The starting design is a 63-residue minibinder with three helices, set against an Ead/Ea22-like family protein from Enterobacteriaceae. Every structure and binding effect described here comes from a prediction model, and none has been measured.

Target sequence: MKPTYEELEQQVLDQAVQLANAESKCRELAAESAALKQSKPSLKTMMSALDAFYADEDVPESAMLIAFNILRGDIETPTTEAVLAEVRAQGVDAAIAHLSKKFEGTGHIGVPVMALEWLSQEIRKGAAQ

Starting binder sequence: SLREFLYSYIDEAREILRAAERNGGSEDDLDRAWKILDFSFLGLMALDAGDYEAAIYYYRRIQ

Co-folded model of the target and the binder:
Amino acid sequence: MKPTYEELEQQVLDQAVQLANAESKCRELAAESAALKQSKPSLKTMMSALDAFYADEDVPESAMLIAFNILRGDIETPTTEAVLAEVRAQGVDAAIAHLSKKFEGTGHIGVPVMALEWLSQEIRKGAAQ
Amino acid sequence: SLREFLYSYIDEAREILRAAERNGGSEDDLDRAWKILDFSFLGLMALDAGDYEAAIYYYRRIQ
Repeated sequence: MKPTYEELEQQVLDQAVQLANAESKCRELAAESAALKQSKPSLKTMMSALDAFYADEDVPESAMLIAFNILRGDIETPTTEAVLAEVRAQGVDAAIAHLSKKFEGTGHIGVPVMALEWLSQEIRKGAAQ
Repeated sequence: SLREFLYSYIDEAREILRAAERNGGSEDDLDRAWKILDFSFLGLMALDAGDYEAAIYYYRRIQ
């Protein structure tokens, strides 16, 4: 049976709750990471991160991620924020999988799925690569 | 907005670090700048992820 608009809205709300729970766990992990105390970067490293952050007057999301990775000393591996972003993106991916399976063959959820795929990608782009 | 407050803190950290480059910075100055950058970037990432409560938590850690 094809879901109604109202049923789809409820399923999106349920996935939002799952995302919120994942976000709360991410805040807890970030607090623990801060408490475990990363070594302070050198002055030179901090200035390099700021140069990357301010490289574009509009401060695009990619500049922020590059700066964050420089501060953590790791441009190509996940940082604490990258772990948080990945957990959030996995929650969105679960919503995509659920919607795709639930409405398989209907042809009416392509736009919502594409929007969620975009969101998942944007969340991951907020994480350093 | 909270995003604007976070950007303002990052600019403050930049000025602390610029002063340290010019004149030599105390360890306390560098610790302050680091604390600002660490939590400001986490706050911005939380805002971009739509997690306003996490962003407020990180913002409060700056202070």

The binder meets the target with its first two helices. From helix 1, Tyr7, Ile10, Arg14 and Leu17 cover a mostly hydrophobic stretch of the target running from Leu43 to Tyr54. From helix 2, Trp34, Leu37, Phe41, Leu42, Leu44 and Met45 extend the contact to the target's Met64, Phe68 and Leu71. Around the edge, the binder's Glu27 and Asp31 form salt bridges with target Lys40, and its Asp38 pairs with target Arg72. Each variant is compared with the working design, the best one up to that point.

R61Q gives a predicted loss. Position 61 lies in the binder's helix 3, and neither arginine nor glutamine holds a steady contact with the target. The substitution removes a positive charge, but the contacts do not explain the result. Arg61 stays.

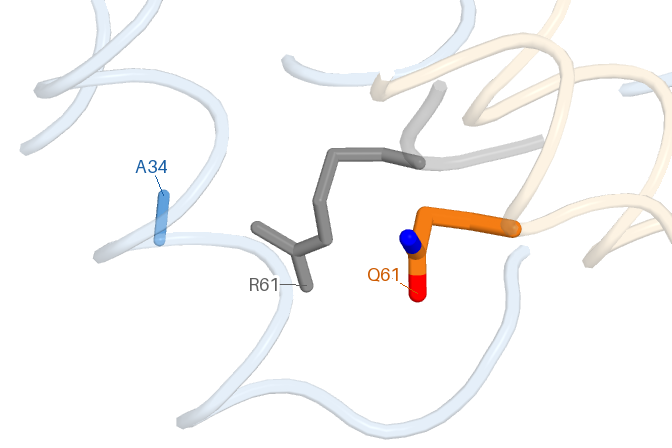
R61Q near target Ala34, with the old side chain in gray, the new one in orange and target residues in blue. Each close-up shows one of several predicted models, with close polar atoms joined by dashes; only those that persist from model to model count as bonds in the text.

With F41Q, computed binding goes down sharply, and the model cannot place the binder reliably. Phe41, on helix 2, lies against the target's Phe53, Ala67, Phe68 and Leu71. Glutamine is smaller and polar, so it probably leaves this pocket underfilled while burying an amide with no hydrogen-bond partner. The phenylalanine is retained.

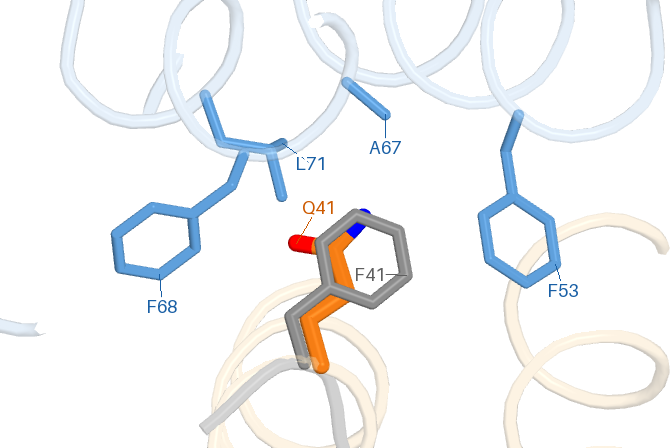
F41Q overlaid on the earlier pose, with target Phe53, Ala67, Phe68 and Leu71.

W34S makes a better predicted binder. The tryptophan on helix 2 spans the target's Gln38, Lys40, Pro41, Met46 and Leu71, whereas serine reaches only Lys40 and Met46. The binder also shifts: its Phe39 now meets target Ser33 and Leu36, and its Tyr57 hydrogen-bonds to the backbone of target Leu29. The large ring may have been preventing this fit, so a side chain with many contacts is not necessarily helping. Ser34 enters the working design.

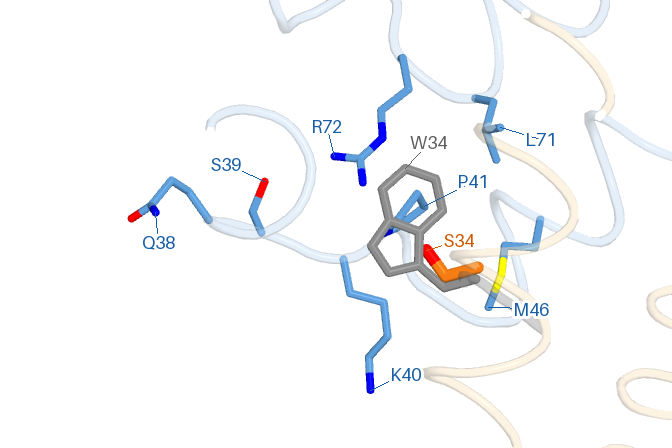
W34S beside target Gln38 through Pro41, Met46, Leu71 and Arg72.

D48A leaves computed binding about the same. Asp48, late in helix 2, sits close to the like charge of target Glu61, but it also makes a backbone hydrogen bond with target Gln90. Alanine still touches Glu61 and gives up both the repulsion and the hydrogen bond, effects that may cancel. It is not adopted.

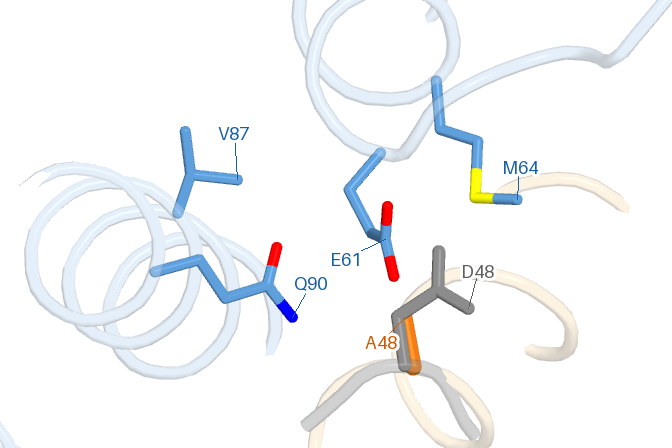
D48A with target Glu61, Met64, Val87 and Gln90.

L30I, L37H and A54L together bring a large predicted loss, with no dependable pose. In the working design, Leu30 rests on target Lys40, Ala54 only grazes the target, and Leu37 nestles among target Met46, Leu50 and Leu71. A polar histidine in that greasy site is the likeliest problem, although the substitutions cannot be separated. All are discarded.

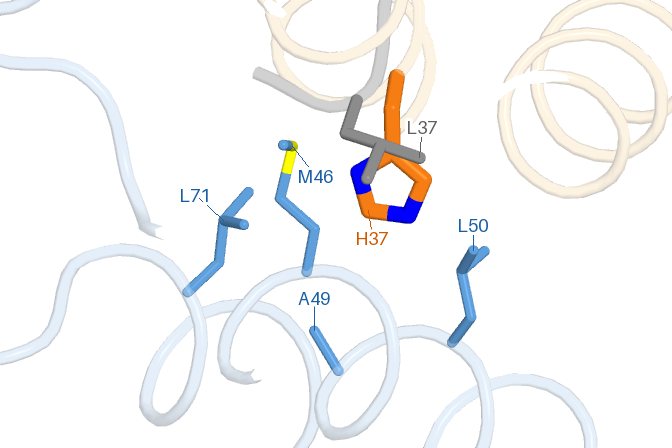
L37H overlaid on the earlier pose, with target Met46, Ala49, Leu50 and Leu71.

Combining D11E, E53A, A54T and R61Q yields a predicted gain. On helix 1, the longer Glu11 preserves the hydrogen bond to target Tyr54 and also lies against that residue. On helix 3, Ala53 makes no steady contact, Thr54 settles onto target Leu29, and Gln61 hydrogen-bonds to target Lys37, where Arg61 has been bonding to Ser33 since the shift. R61Q alone was unfavorable in the original pose, so either the new pose suits it or its companions outweigh it. All four carry forward.

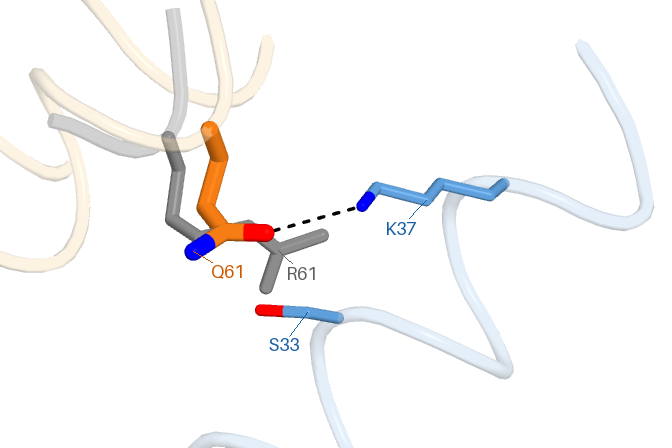
R61Q with target Ser33 and Lys37.

The variant with Y7R, K35I and M45I shows no real change in computed binding. Arg7 lies on target Phe53 as the tyrosine does, and Ile35 just brushes target Lys37. Ile45 keeps the methionine's contacts with target Met64, Leu65 and Phe68 while trading Thr80 for Leu84. Much the same surface stays covered, and the working design stands.

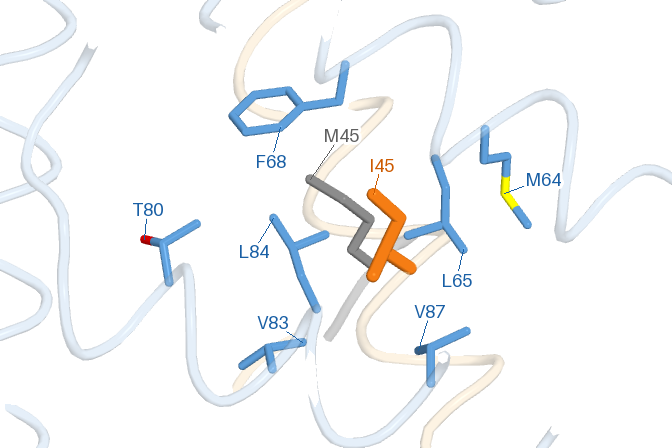
M45I among target Met64, Leu65, Phe68, Thr80, Val83, Leu84 and Val87.

Computed binding goes far down with E11G, L17I and D38E. Gly11 loses the hydrogen bond to target Tyr54, and glycine also tends to destabilize a helix. Ile17 still reaches target Leu43 and Met46 but exchanges Met47 for Leu50. Glu38, despite keeping its charge, no longer forms the salt bridge to target Arg72. The binder's Leu30 and Ser34 also leave target Lys40. The damage may be spread over several sites, and the set is dropped.

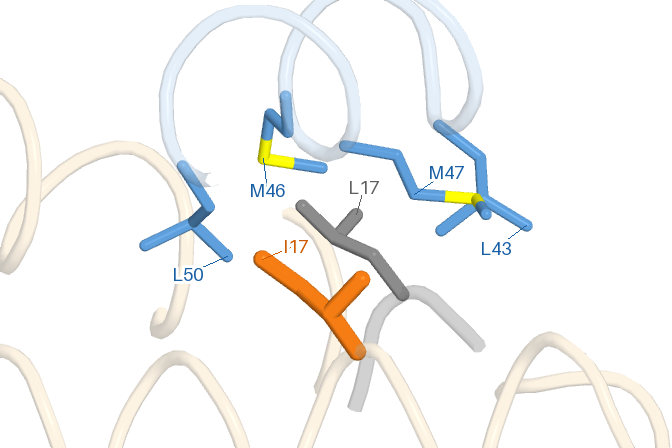
L17I with target Leu43, Met46, Met47 and Leu50.

L17Y, F41I and Y58H produce a much poorer predicted binder, whose position is uncertain. Tyrosine may be too bulky for Leu17's place among target Leu43, Met46 and Met47. Isoleucine at 41 is hydrophobic but lacks the reach and flat face of phenylalanine. His58 replaces a helix 3 tyrosine that touches target Leu29 and hydrogen-bonds to Glu32. Any of these could be responsible, and none is kept.

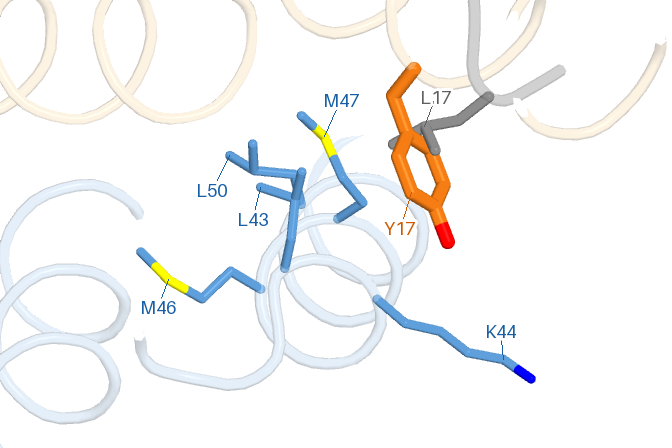
L17Y with target Leu43, Lys44, Met46, Met47 and Leu50.

A large predicted loss follows L37A, F41Y and L44F, and no convincing pose emerges. All three alter the hydrophobic face of helix 2. Alanine would leave a gap beside target Leu50, tyrosine would push a hydroxyl into the nonpolar pocket, and phenylalanine could crowd target Phe53 and Met64, which Leu44 touches. Size and shape appear to matter here along with hydrophobicity. The original residues remain.

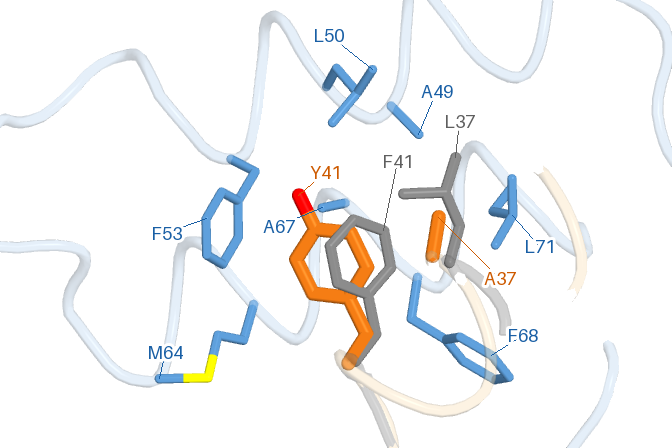
F41Y and L37A overlaid on the earlier pose, with target Leu50, Phe53, Met64, Phe68 and Leu71.

L42N sends computed binding steeply down and leaves the binder without a well-defined position. Leu42, on helix 2, lies against target Phe68. Asparagine is similar in size, but it is polar and less comfortable in a helix. Because the substitution is made alone, it is good evidence that this modest-looking contact matters, and the leucine stays.

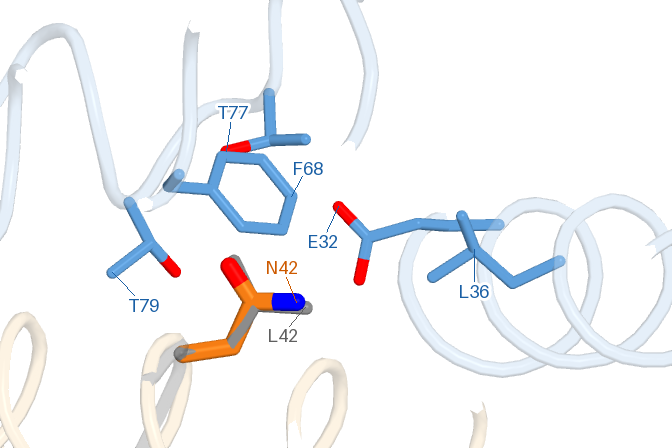
L42N overlaid on the earlier pose, with target Glu32, Leu36, Phe68, Thr77 and Thr79.

E21R, D38I, M45I and Y57F add up to a large predicted loss, with no trustworthy pose. Arg21 reverses the charge of a helix 1 residue lying on target Leu43 and Met47. Ile38 cannot pair with target Arg72, Ile45 reshapes the contact around target Met64, and Phe57 removes a hydroxyl near target Leu29. Without a pose the cause remains unclear, and the variant is set aside.

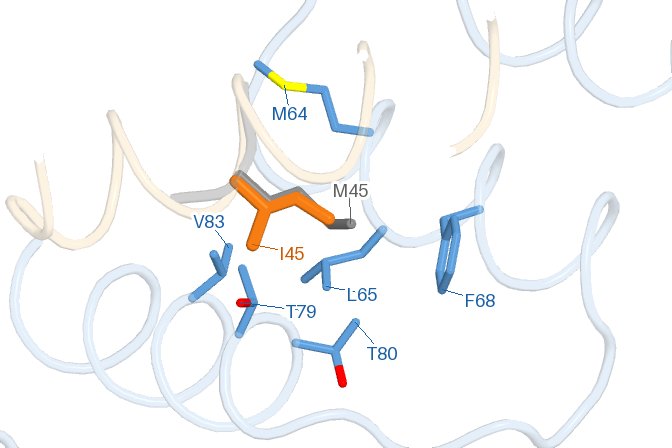
M45I overlaid on the earlier pose, with target Met64, Leu65, Phe68, Thr79, Thr80 and Val83.

The combination of L30V, S34Q and M45I is a poorer predicted binder. Val30 loses target Lys40 and scarcely reaches Met46, while Gln34 moves from Lys40 to Pro41 and Met46. Ile45 picks up target Val83 and Leu84, but the binder's Phe39 leaves target Leu36. Since M45I has already appeared in a neutral variant, suspicion falls on shortening residue 30 or enlarging residue 34. Nothing carries forward.

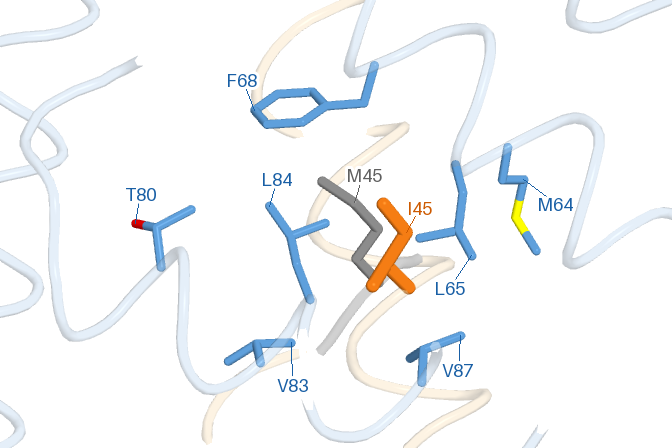
M45I with target Met64, Leu65, Phe68, Val83 and Leu84.

With M45I, D48A and Y57F, computed binding goes up. Ile45 trades target Phe68 and Thr80 for Val83, Leu84 and Val87, while holding Met64 and Leu65. Ala48 also meets Val87, and the repulsion from target Glu61 is gone. Phe57 stays on target Leu29 and adds Ala30. Neither M45I nor D48A has given a predicted gain before, so they may work together to let helix 2 settle against this nonpolar patch, or Phe57 may supply the benefit. All three join the working design.

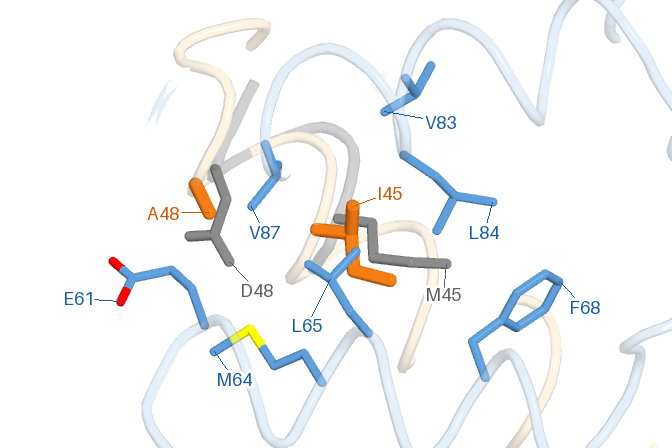
M45I and D48A with target Glu61, Met64, Leu65, Phe68, Val83, Leu84 and Val87.

E21A makes little difference to computed binding. Glu21 lies across target Leu43 and Met47, while alanine only skims Leu43. These contacts near the end of helix 1 appear to contribute little, and the working design keeps its glutamate.

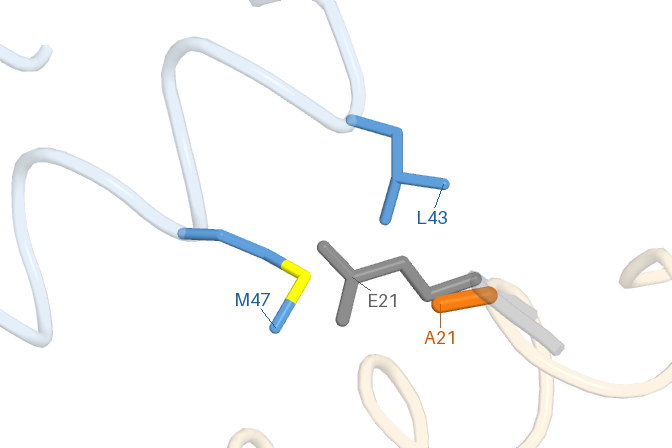
E21A with target Leu43 and Met47.

L37E, L42E and F57L cause a large predicted loss, and the model finds no reliable placement. The glutamates replace leucines that cover target Met46, Leu50, Leu71 and Phe68, and burying a charge against such residues is costly because it must shed its water. Leu57 also offers less surface to target Leu29 and Ala30. The result fits the earlier polar substitutions at 37 and 42, and the set is rejected.

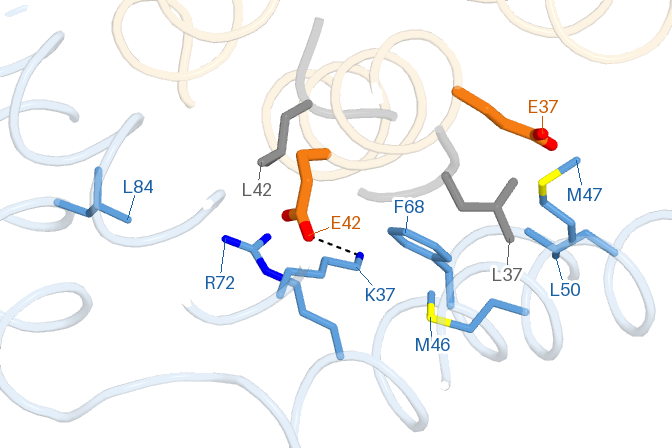
L42E and L37E with target Lys37, Met46, Met47, Leu50, Phe68, Arg72 and Leu84.

R18E, T54R and Q63N make a far poorer predicted binder. Residue 18 has at most a glancing contact, and residue 63 has no steady one. Thr54, however, now hydrogen-bonds to target Lys25. Arginine loses that bond and barely reaches target Thr79, perhaps pushed away by the lysine's positive charge. Helix 1 also loses contacts, including Ala20 with target Leu43. The working design is unchanged.

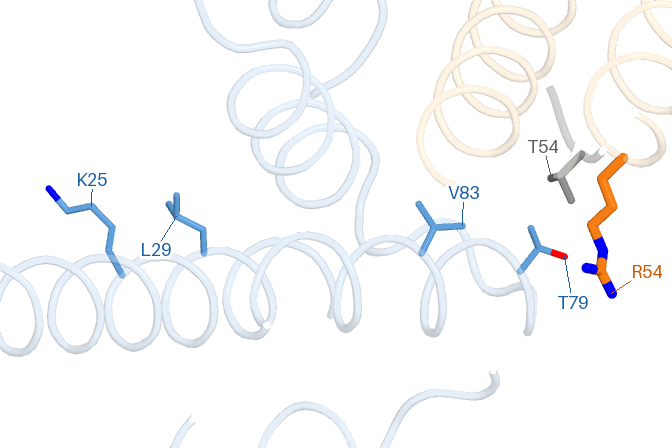
T54R with target Lys25, Leu29, Thr79 and Val83.

D28E, K35I and D38I deliver a predicted gain. Glu28 makes no steady contact, and Ile35 only brushes target Lys37, as the lysine does. The clearest change is at 38, where isoleucine gives up the salt bridge to target Arg72 and lies on Leu36 and Leu71. The binder's Leu30 and Ser34 gain target Met46, although its Glu27 lets go of target Lys40. Nonpolar packing may be worth more here than the ion pairs, though no variant isolates it. All three are adopted. With D38I, M45I and Y57F now accepted, E21R becomes the main suspect in the earlier variant that combined them.

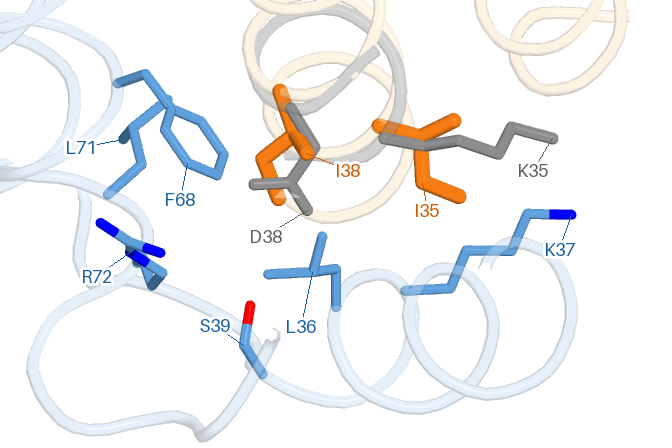
D38I and K35I with target Leu36, Lys37, Ser39, Phe68, Leu71 and Arg72.

Under I10V, computed binding holds roughly steady. Valine, on helix 1, keeps the isoleucine's contact with target Phe53 and also touches Tyr54. Either branched side chain seems adequate, and Ile10 remains.

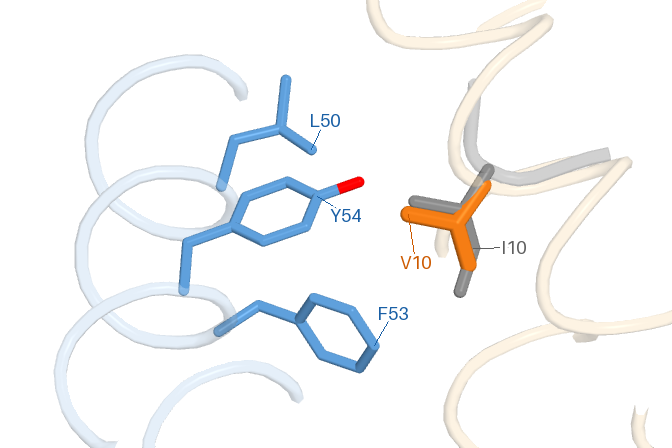
I10V with target Leu50, Phe53 and Tyr54.

The best design overall carries D11E, D28E, W34S, K35I, D38I, M45I, D48A, E53A, A54T, Y57F and R61Q. It is a far better predicted binder than the start, and its interface is modelled with confidence.

Final binder sequence: SLREFLYSYIEEAREILRAAERNGGSEEDLDRASIILIFSFLGLIALAAGDYATAIFYYRQIQ

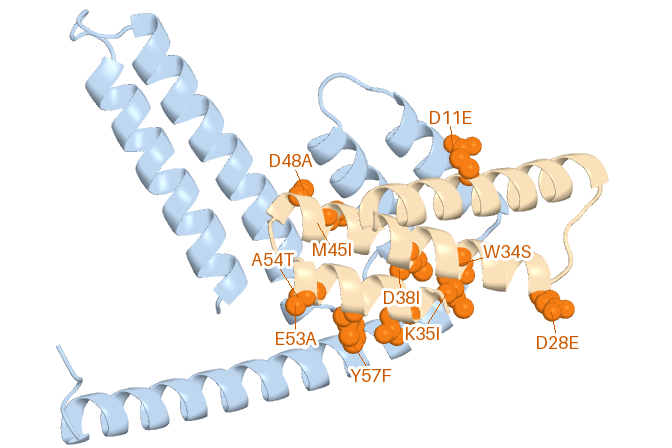
The final complex, with the target in pale blue, the binder in pale orange and side chains that differ from the start as orange spheres.

For this target, the predictions favor a closely fitted hydrophobic face on helix 2. The strongest evidence is for the binder's Phe41, among target Phe53, Ala67, Phe68 and Leu71, and for its Leu42, on target Phe68. Leucines at binder positions 17, 30, 37 and 44 also look worth keeping, though they are changed only in groups. Around this core, the favored designs have a small residue at 34, isoleucine at 38 facing target Leu36 and Leu71, and isoleucine at 45 with alanine at 48 toward target Val83, Leu84 and Val87. Phe57 covers target Leu29 and Ala30.

Polar side chains fit best at the rim, where the binder's Glu11, Asp31, Thr54 and Gln61 pair with the target's Tyr54, Lys40, Lys25 and Lys37, respectively. The predictions argue against polar or charged residues at 37, 41 and 42, resizing the core side chains, and tryptophan at 34. More tentatively, they also disfavor glycine at 11 and arginine at 21 or 54.